# Mutations in a minibinder for a Hyphomicrobiales plasmid stabilization protein

The target is a plasmid stabilization protein from Hyphomicrobiales, or possibly one domain of it.

Target sequence: MTYRVTRRPRARKDLVALWSLIAADNETAADGVLDRIEGILRMLGEHPEAGRNRDEVSAGLRSFPVGNSVLFYRLQSDRLILVRVLSYGQDIEGAAFQ

Starting binder sequence: QKLSESARAVIERLLEAIENPDVDVGDVLIEFRPGKSEDPAVRQAKRIFAKYLRLKQEIEDKGSLSEAQREAAKDKRKSYADQLREILEKNQ

The two are predicted to dock like this:
Amino acid sequence: MTYRVTRRPRARKDLVALWSLIAADNETAADGVLDRIEGILRMLGEHPEAGRNRDEVSAGLRSFPVGNSVLFYRLQSDRLILVRVLSYGQDIEGAAFQ
Amino acid sequence: QKLSESARAVIERLLEAIENPDVDVGDVLIEFRPGKSEDPAVRQAKRIFAKYLRLKQEIEDKGSLSEAQREAAKDKRKSYADQLREILEKNQ
């Protein structure tokens, strides 16, 4: 079973911010990071159990690391919903995970 | 040859987003990316826009700014917008 990947508005803002951090100096590398994230999201859509359970942060939340970032997502019906993309070391407990 | 209609639209969206923060550019930056064959003018515009976004993030990270810092930020923001306008004018 393959989950359809969608992105919450805050996750899109997280991705834009991540892209801009890199693209100011190297737009090709920034695009490459996003391509890698897209590949991981596609894999997670096929194997949603590959992500770590993060119920201790918020019920139903899962995470998967990619480079210097962590993807946070939920599964709902036939959808994989990207909720947040945070950098390594950011305060997870203070973040919103709608 | 001048900018394609789609390339011009991307640059205009980025310029609008500098001037109006409510404009969403996720579709042109995150979900639609033509790769390395992208128009050089669009790549230049994206680099300028990334510098704007980094400025915006640095302001948010500081929490508050002095009046001098606010003026400097406004000047940098205007400079980035003017650079995007210049790209549009030079690639008519």

All structures and outcomes here are computed predictions, not laboratory measurements.

## 1. R43K

With R43K, the modelled interface improves greatly. Arg43, in binder helix 3, forms a salt bridge with target Glu27, whereas lysine only packs against it. Elsewhere, binder Val25 and Leu53 gain contact with target Val16, binder Phe49 meets target Trp19, and binder Glu38 no longer sits near the like-charged target Asp31. The benefit may come from this broader resettling. The design becomes the parent.

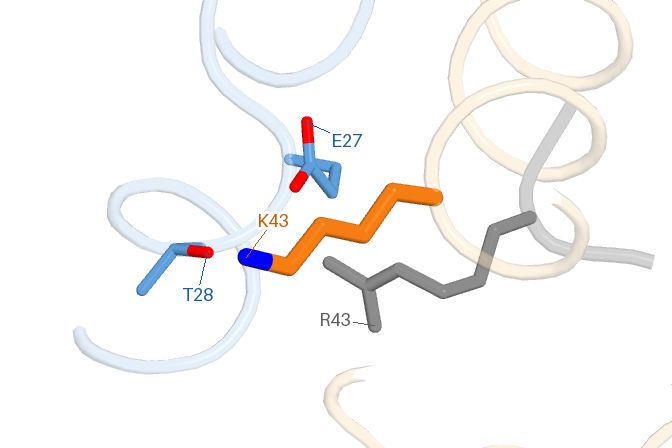
R43K beside target Glu27 and Thr28, with the old side chain gray, the new one orange and target residues blue. Each close-up shows one of several predicted models, with close polar atoms joined by dashes; only those that persist from model to model count as bonds in the text.

## 2. P34K + R54Q

P34K + R54Q ranks higher than the parent. Binder position 34 makes no consistent target contact, though replacing proline could steady helix 2. In helix 3, Arg54 lies against target Ser20 and Leu21; glutamine keeps the Ser20 contact and hydrogen-bonds to its backbone. Either mutation could be responsible, and both are kept.

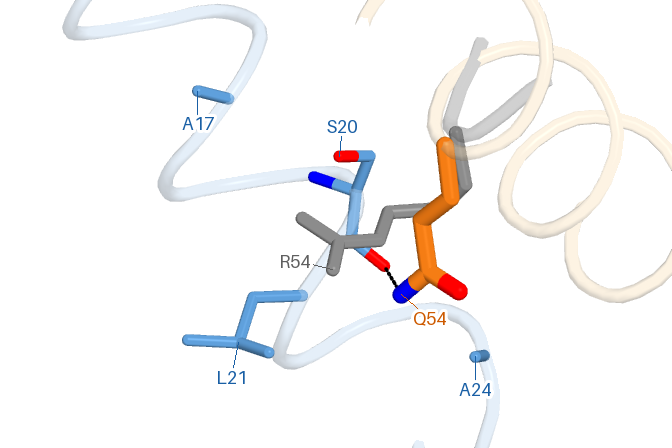
R54Q with target Ala17, Ser20, Leu21 and Ala24.

## 3. R33K + R47K

The modelled interface deteriorates with R33K + R47K. At binder position 33, lysine preserves the salt bridges to target Asp35 and Glu38 but loses the packing on target Leu34. At position 47, it gives up a salt bridge to target Glu27. Conserving charge evidently does not conserve arginine's contacts, and the parent stays.

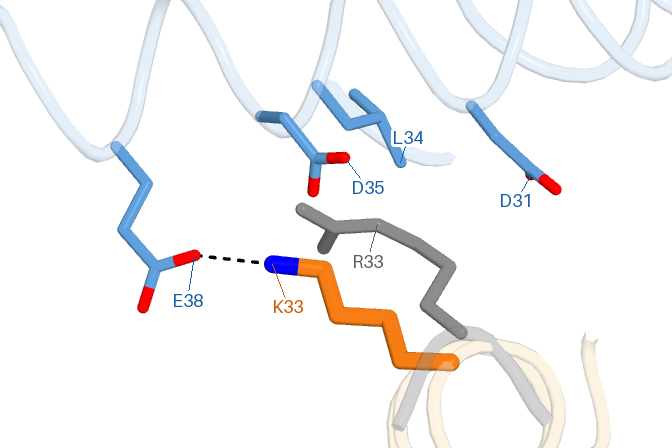
R33K with target Asp31, Leu34, Asp35 and Glu38.

## 4. D82R

D82R leaves the ranking essentially unchanged. Neither side chain at this helix 4 position holds a contact with the target, which probably explains why reversing the charge matters little. The mutation is not kept.

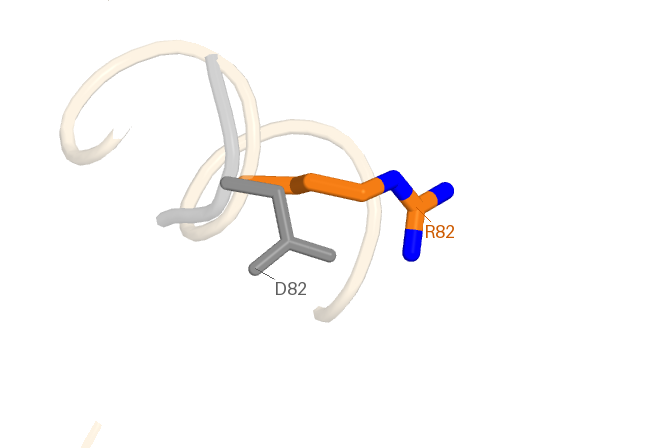
D82R, with no target residue close enough to draw.

## 5. D22E + L53A

D22E + L53A ranks far lower. Binder loop position 22 has no stable target contact before or after. Leu53, however, covers target Val16, Trp19 and Ser20, while alanine only grazes Ser20, and binder Gln54 loses its hydrogen bond. Lost hydrophobic packing is the likelier cause, although it is not tested alone. Both mutations are dropped.

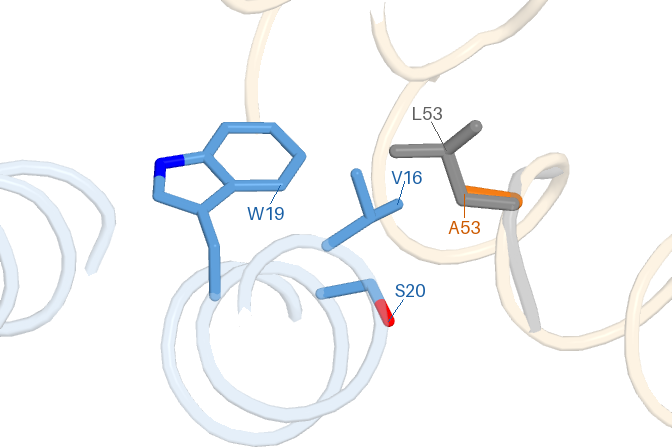
L53A with target Val16, Trp19 and Ser20.

## 6. L29D + Q57E

With L29D + Q57E, the modelled interface deteriorates sharply. The binder cannot be placed reliably, so its new contacts are unknown. In the parent, Leu29 of helix 2 rests on target Val16 and Trp19, and Gln57 on target Ala17. Putting carboxylates against these nonpolar groups is plausibly costly. The parent is retained.

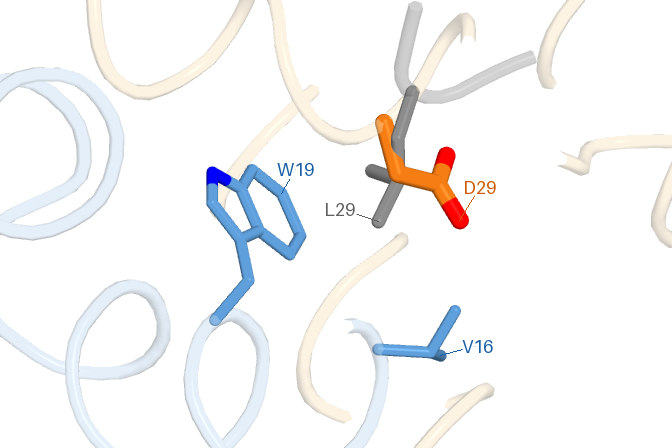
L29D laid onto the earlier design's pose, with target Val16 and Trp19.

## 7. K51L

The K51L design ranks about level with the parent. Binder Lys51 only brushes target Ala24, and leucine packs against it. This small added contact apparently offers little, and Lys51 stays.

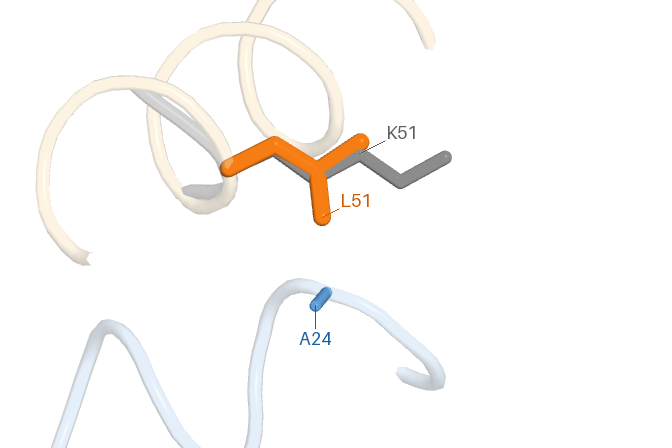
K51L with target Ala24.

## 8. L29D + Q54W

L29D + Q54W falls far lower in the ranking and is discarded. Again the binding geometry is uncertain. Aspartate replaces the leucine facing target Val16 and Trp19, while bulky tryptophan replaces the glutamine bonded to the target Ser20 backbone. The recurrence with L29D points to Leu29 as important, but leaves tryptophan's own effect unresolved.

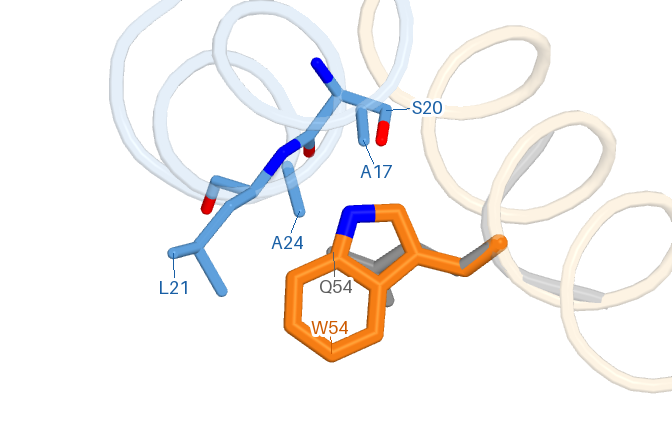
Q54W laid onto the earlier design's pose, with target Ala17, Ser20, Leu21 and Ala24.

## 9. F32H + A50P

F32H + A50P makes the modelled interface deteriorate severely. No dependable pose emerges. In the parent, Phe32 contacts target Trp19, and Ala50 nestles among target Trp19, Ser20, Ala23 and Ala24. Histidine is more polar than phenylalanine, and proline could distort helix 3; either might disrupt this patch. Neither is adopted.

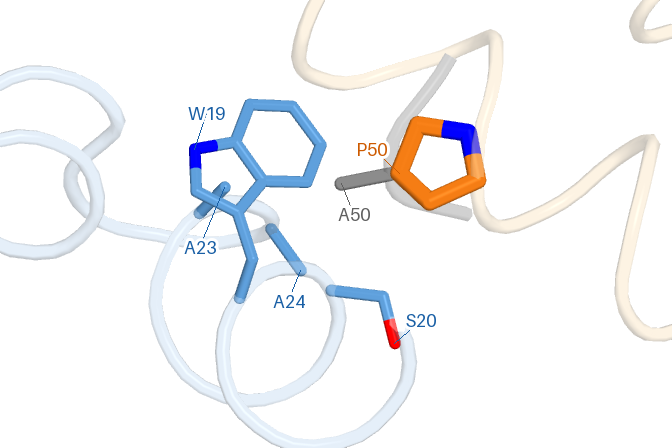
A50P laid onto the earlier design's pose, with target Trp19, Ser20, Ala23 and Ala24.

## 10. I30E + R33H

The modelled interface improves with I30E + R33H. Binder Ile30 has no consistent target contact in the parent, whereas glutamate forms a salt bridge with target Arg12. His33 gives up arginine's salt bridges to target Asp35 and Glu38, but packs on target Asp31 and Leu34 and hydrogen-bonds to Asp35. Both charge pairing and closer fit may contribute. This design is the new parent.

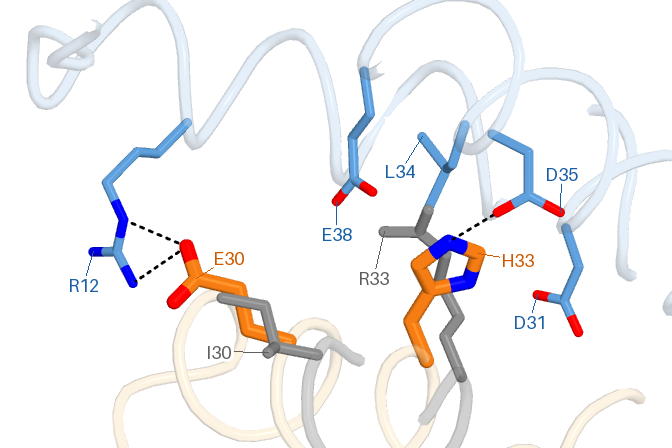
I30E + R33H with target Arg12, Asp31, Leu34, Asp35 and Glu38.

## 11. H33R + K51E

H33R + K51E ranks much lower and is set aside. Arg33 forms a salt bridge with target Asp35 but loses histidine's packing on target Asp31. Binder Lys36 also leaves that aspartate, and binder Lys46 leaves target Trp19. Glu51, like lysine, only skims target Ala24, but adds negative charge near an acidic stretch of the target. The two effects cannot be separated.

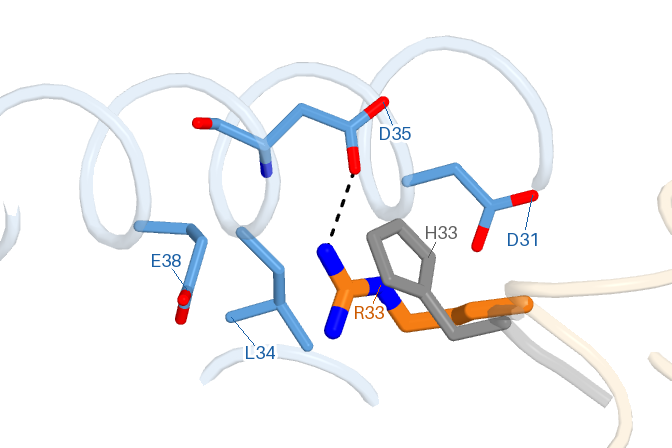
H33R with target Asp31, Leu34, Asp35 and Glu38.

## 12. D27G

D27G ranks lower than the parent. Binder Asp27 forms a salt bridge with target Arg12, which glycine hardly reaches. Losing the charge pair is a likely cause, and glycine may also loosen helix 2. Asp27 is retained.

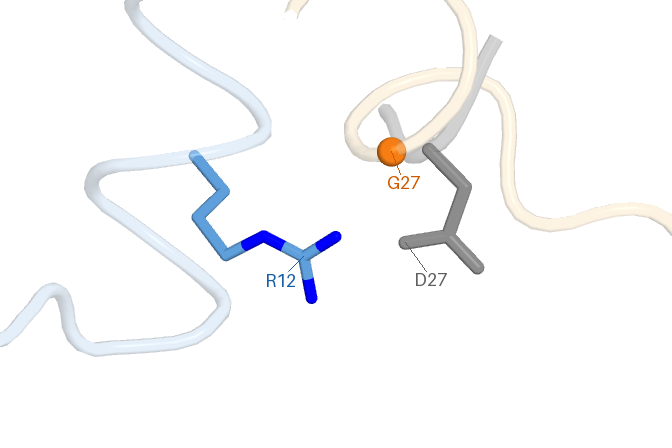
D27G with target Arg12.

## 13. K51Q + L53A

Under K51Q + L53A, the modelled interface deteriorates. Binder position 51 remains in marginal contact with target Ala24. Ala53 loses leucine's packing on target Val16, Trp19 and Ser20, and the Gln54 hydrogen bond disappears, as in design 5. New contacts from binder Val25 and Phe49 to target Val16 and Trp19 apparently do not compensate. The parent stands.

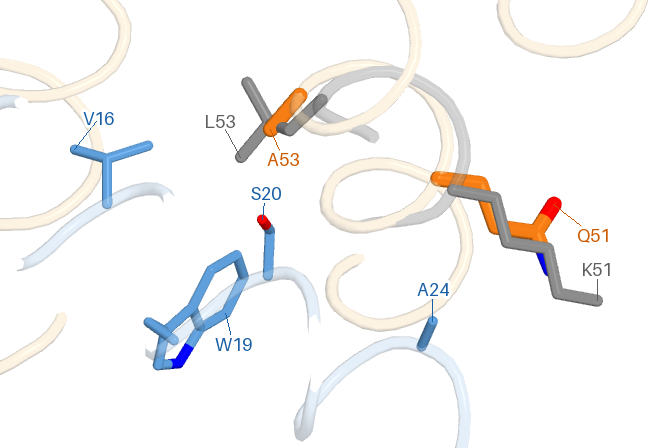
K51Q + L53A with target Val16, Trp19, Ser20 and Ala24.

## 14. E30D

With E30D, the modelled interface holds roughly steady. The shorter acid keeps the salt bridge to target Arg12, and the backbone of binder Gly26 gains a hydrogen bond to that arginine. Either acid seems to serve here, and Glu30 remains.

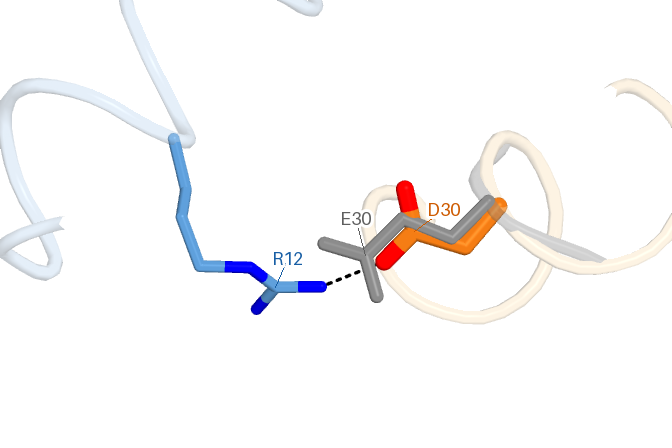
E30D with target Arg12.

## 15. R47Y

R47Y lowers the ranking and is not carried forward. Binder Arg47 touches the target only lightly in this parent. Tyrosine packs on target Ala23, Ala24, Asn26 and Glu27 and hydrogen-bonds to the Glu27 backbone, while binder Lys43 gains a salt bridge to that glutamate. However, binder Lys36, Ala50 and Gln54 lose interactions with target Asp31, Ala24 and Ser20, respectively. The ring may gain its contacts by shifting the rest of the interface.

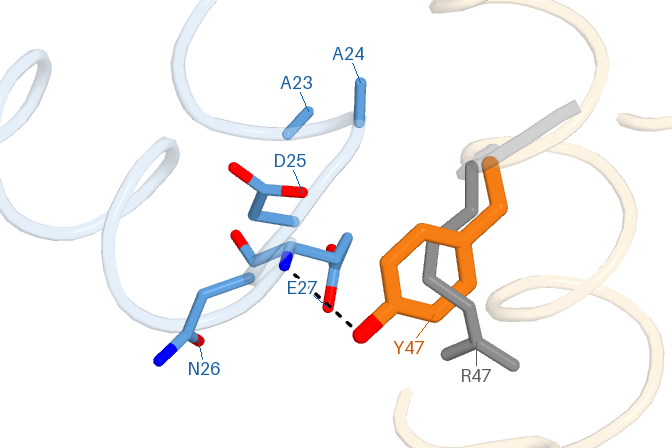
R47Y with target Ala23, Ala24, Asp25, Asn26 and Glu27.

## 16. D27N + L53Q

The modelled interface deteriorates greatly with D27N + L53Q. Binder Asn27 reduces the salt bridge with target Arg12 to a hydrogen bond. Polar Gln53 keeps contact with target Val16 but not Trp19 or Ser20. Binder Gln54 loses its hydrogen bond and packs on target Leu21, while binder Val25 and Phe49 gain contacts as in design 13. Both mutations plausibly cost something, and neither is kept.

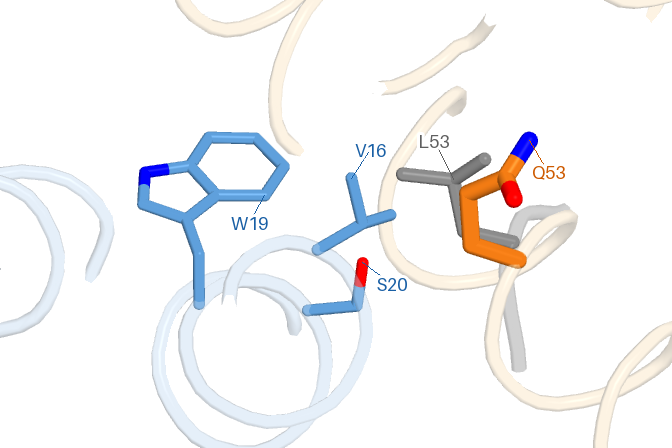
L53Q with target Val16, Trp19 and Ser20.

## 17. K43L

K43L ranks lower, so Lys43 stays. Both side chains only graze target Glu27, so direct contacts explain little. Binder Arg47 takes over the Glu27 salt bridge from binder Lys46 and packs on target Ala24, while the Gln54 hydrogen bond is lost. As in design 1, position 43 may influence how helix 3 sits.

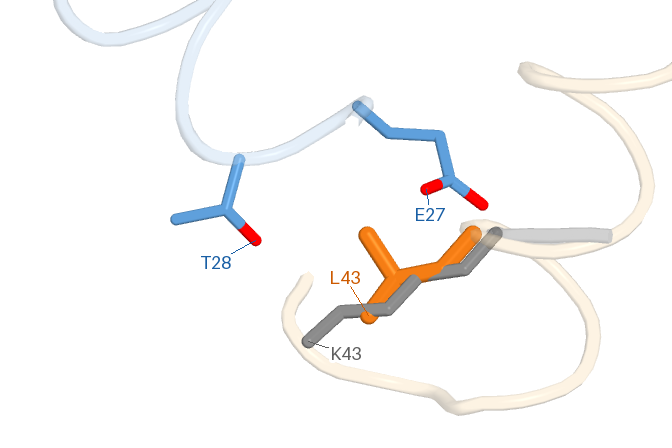
K43L with target Glu27 and Thr28.

## 18. D24L + Q57K

D24L + Q57K also leaves the parent in place, as the modelled interface deteriorates. Leucine in the binder loop abolishes Asp24's salt bridge to target Arg12. Lys57 packs more closely on target Ala17, and binder Val25 reaches target Val16. The lost charge pair may outweigh these gains, though neither mutation is tested alone.

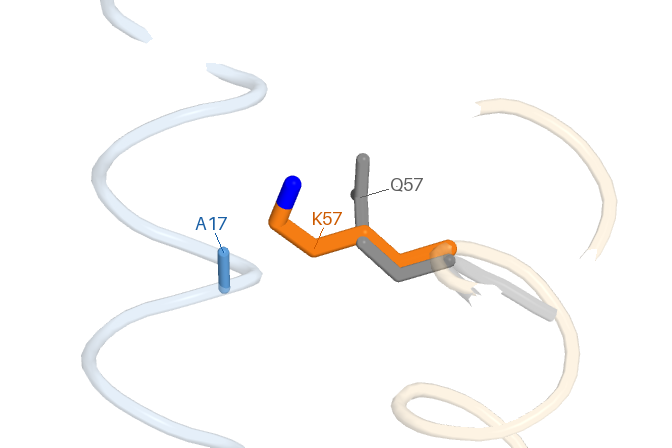
Q57K with target Ala17.

## 19. G26A

G26A ranks higher and is kept. Binder Gly26 scarcely contacts target Arg12 and Val16, whereas alanine's methyl group packs on Arg12. Alanine also favors helical structure and may steady helix 2. Binder Lys36 loses its packing on target Asp31, apparently at little cost.

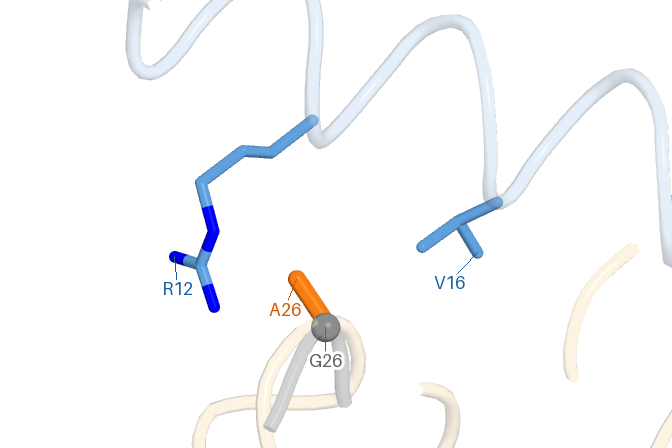
G26A with target Arg12 and Val16.

## Final design and what the predictions favor

Design 19 is the best overall and carries G26A + I30E + R33H + P34K + R43K + R54Q. It ranks far higher than the starting binder, and its interface is predicted with confidence.

Final binder sequence: QKLSESARAVIERLLEAIENPDVDVADVLEEFHKGKSEDPAVKQAKRIFAKYLQLKQEIEDKGSLSEAQREAAKDKRKSYADQLREILEKNQ

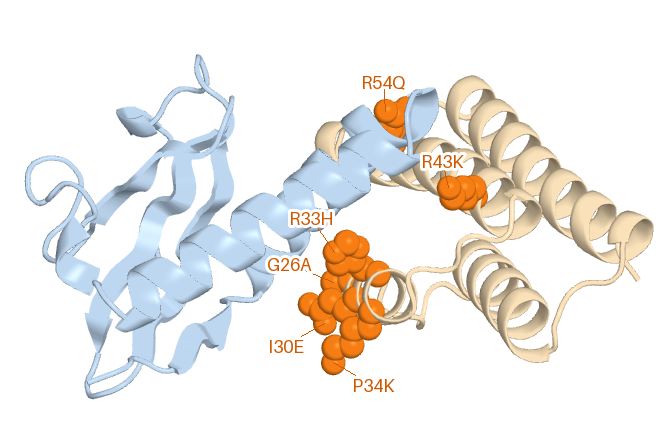
The final complex, with the target pale blue, the binder pale orange and side chains that differ from the start as orange spheres.

The predictions favor a nonpolar center over target Val16 and Trp19, supplied by binder Leu29, Phe32 and Leu53, with a small Ala50 against target Trp19, Ser20, Ala23 and Ala24. Every design that puts a polar residue or proline at these positions, or shortens Leu53, ranks lower, although each carries a second mutation. Alongside, binder Gln54 bonds to the target Ser20 backbone, an interaction missing from several lower-ranked designs.

Around target Arg12, the models favor acids at binder positions 24, 27 and 30, with either aspartate or glutamate at 30, and alanine over glycine at 26. Binder Glu60 adds a salt bridge to target Lys13. On the acidic side, binder Lys46 pairs with target Glu27 and Asp31, and binder Lys36 with target Asp35. Histidine at 33 fits against target Asp31, Leu34 and Asp35, and lysine at 43 ranks above both arginine and leucine.

The predictions argue against removing the acids around target Arg12, adding polarity to the nonpolar center, or placing tyrosine at binder position 47. Extra local contacts appear useful only when the rest of the interface stays well seated.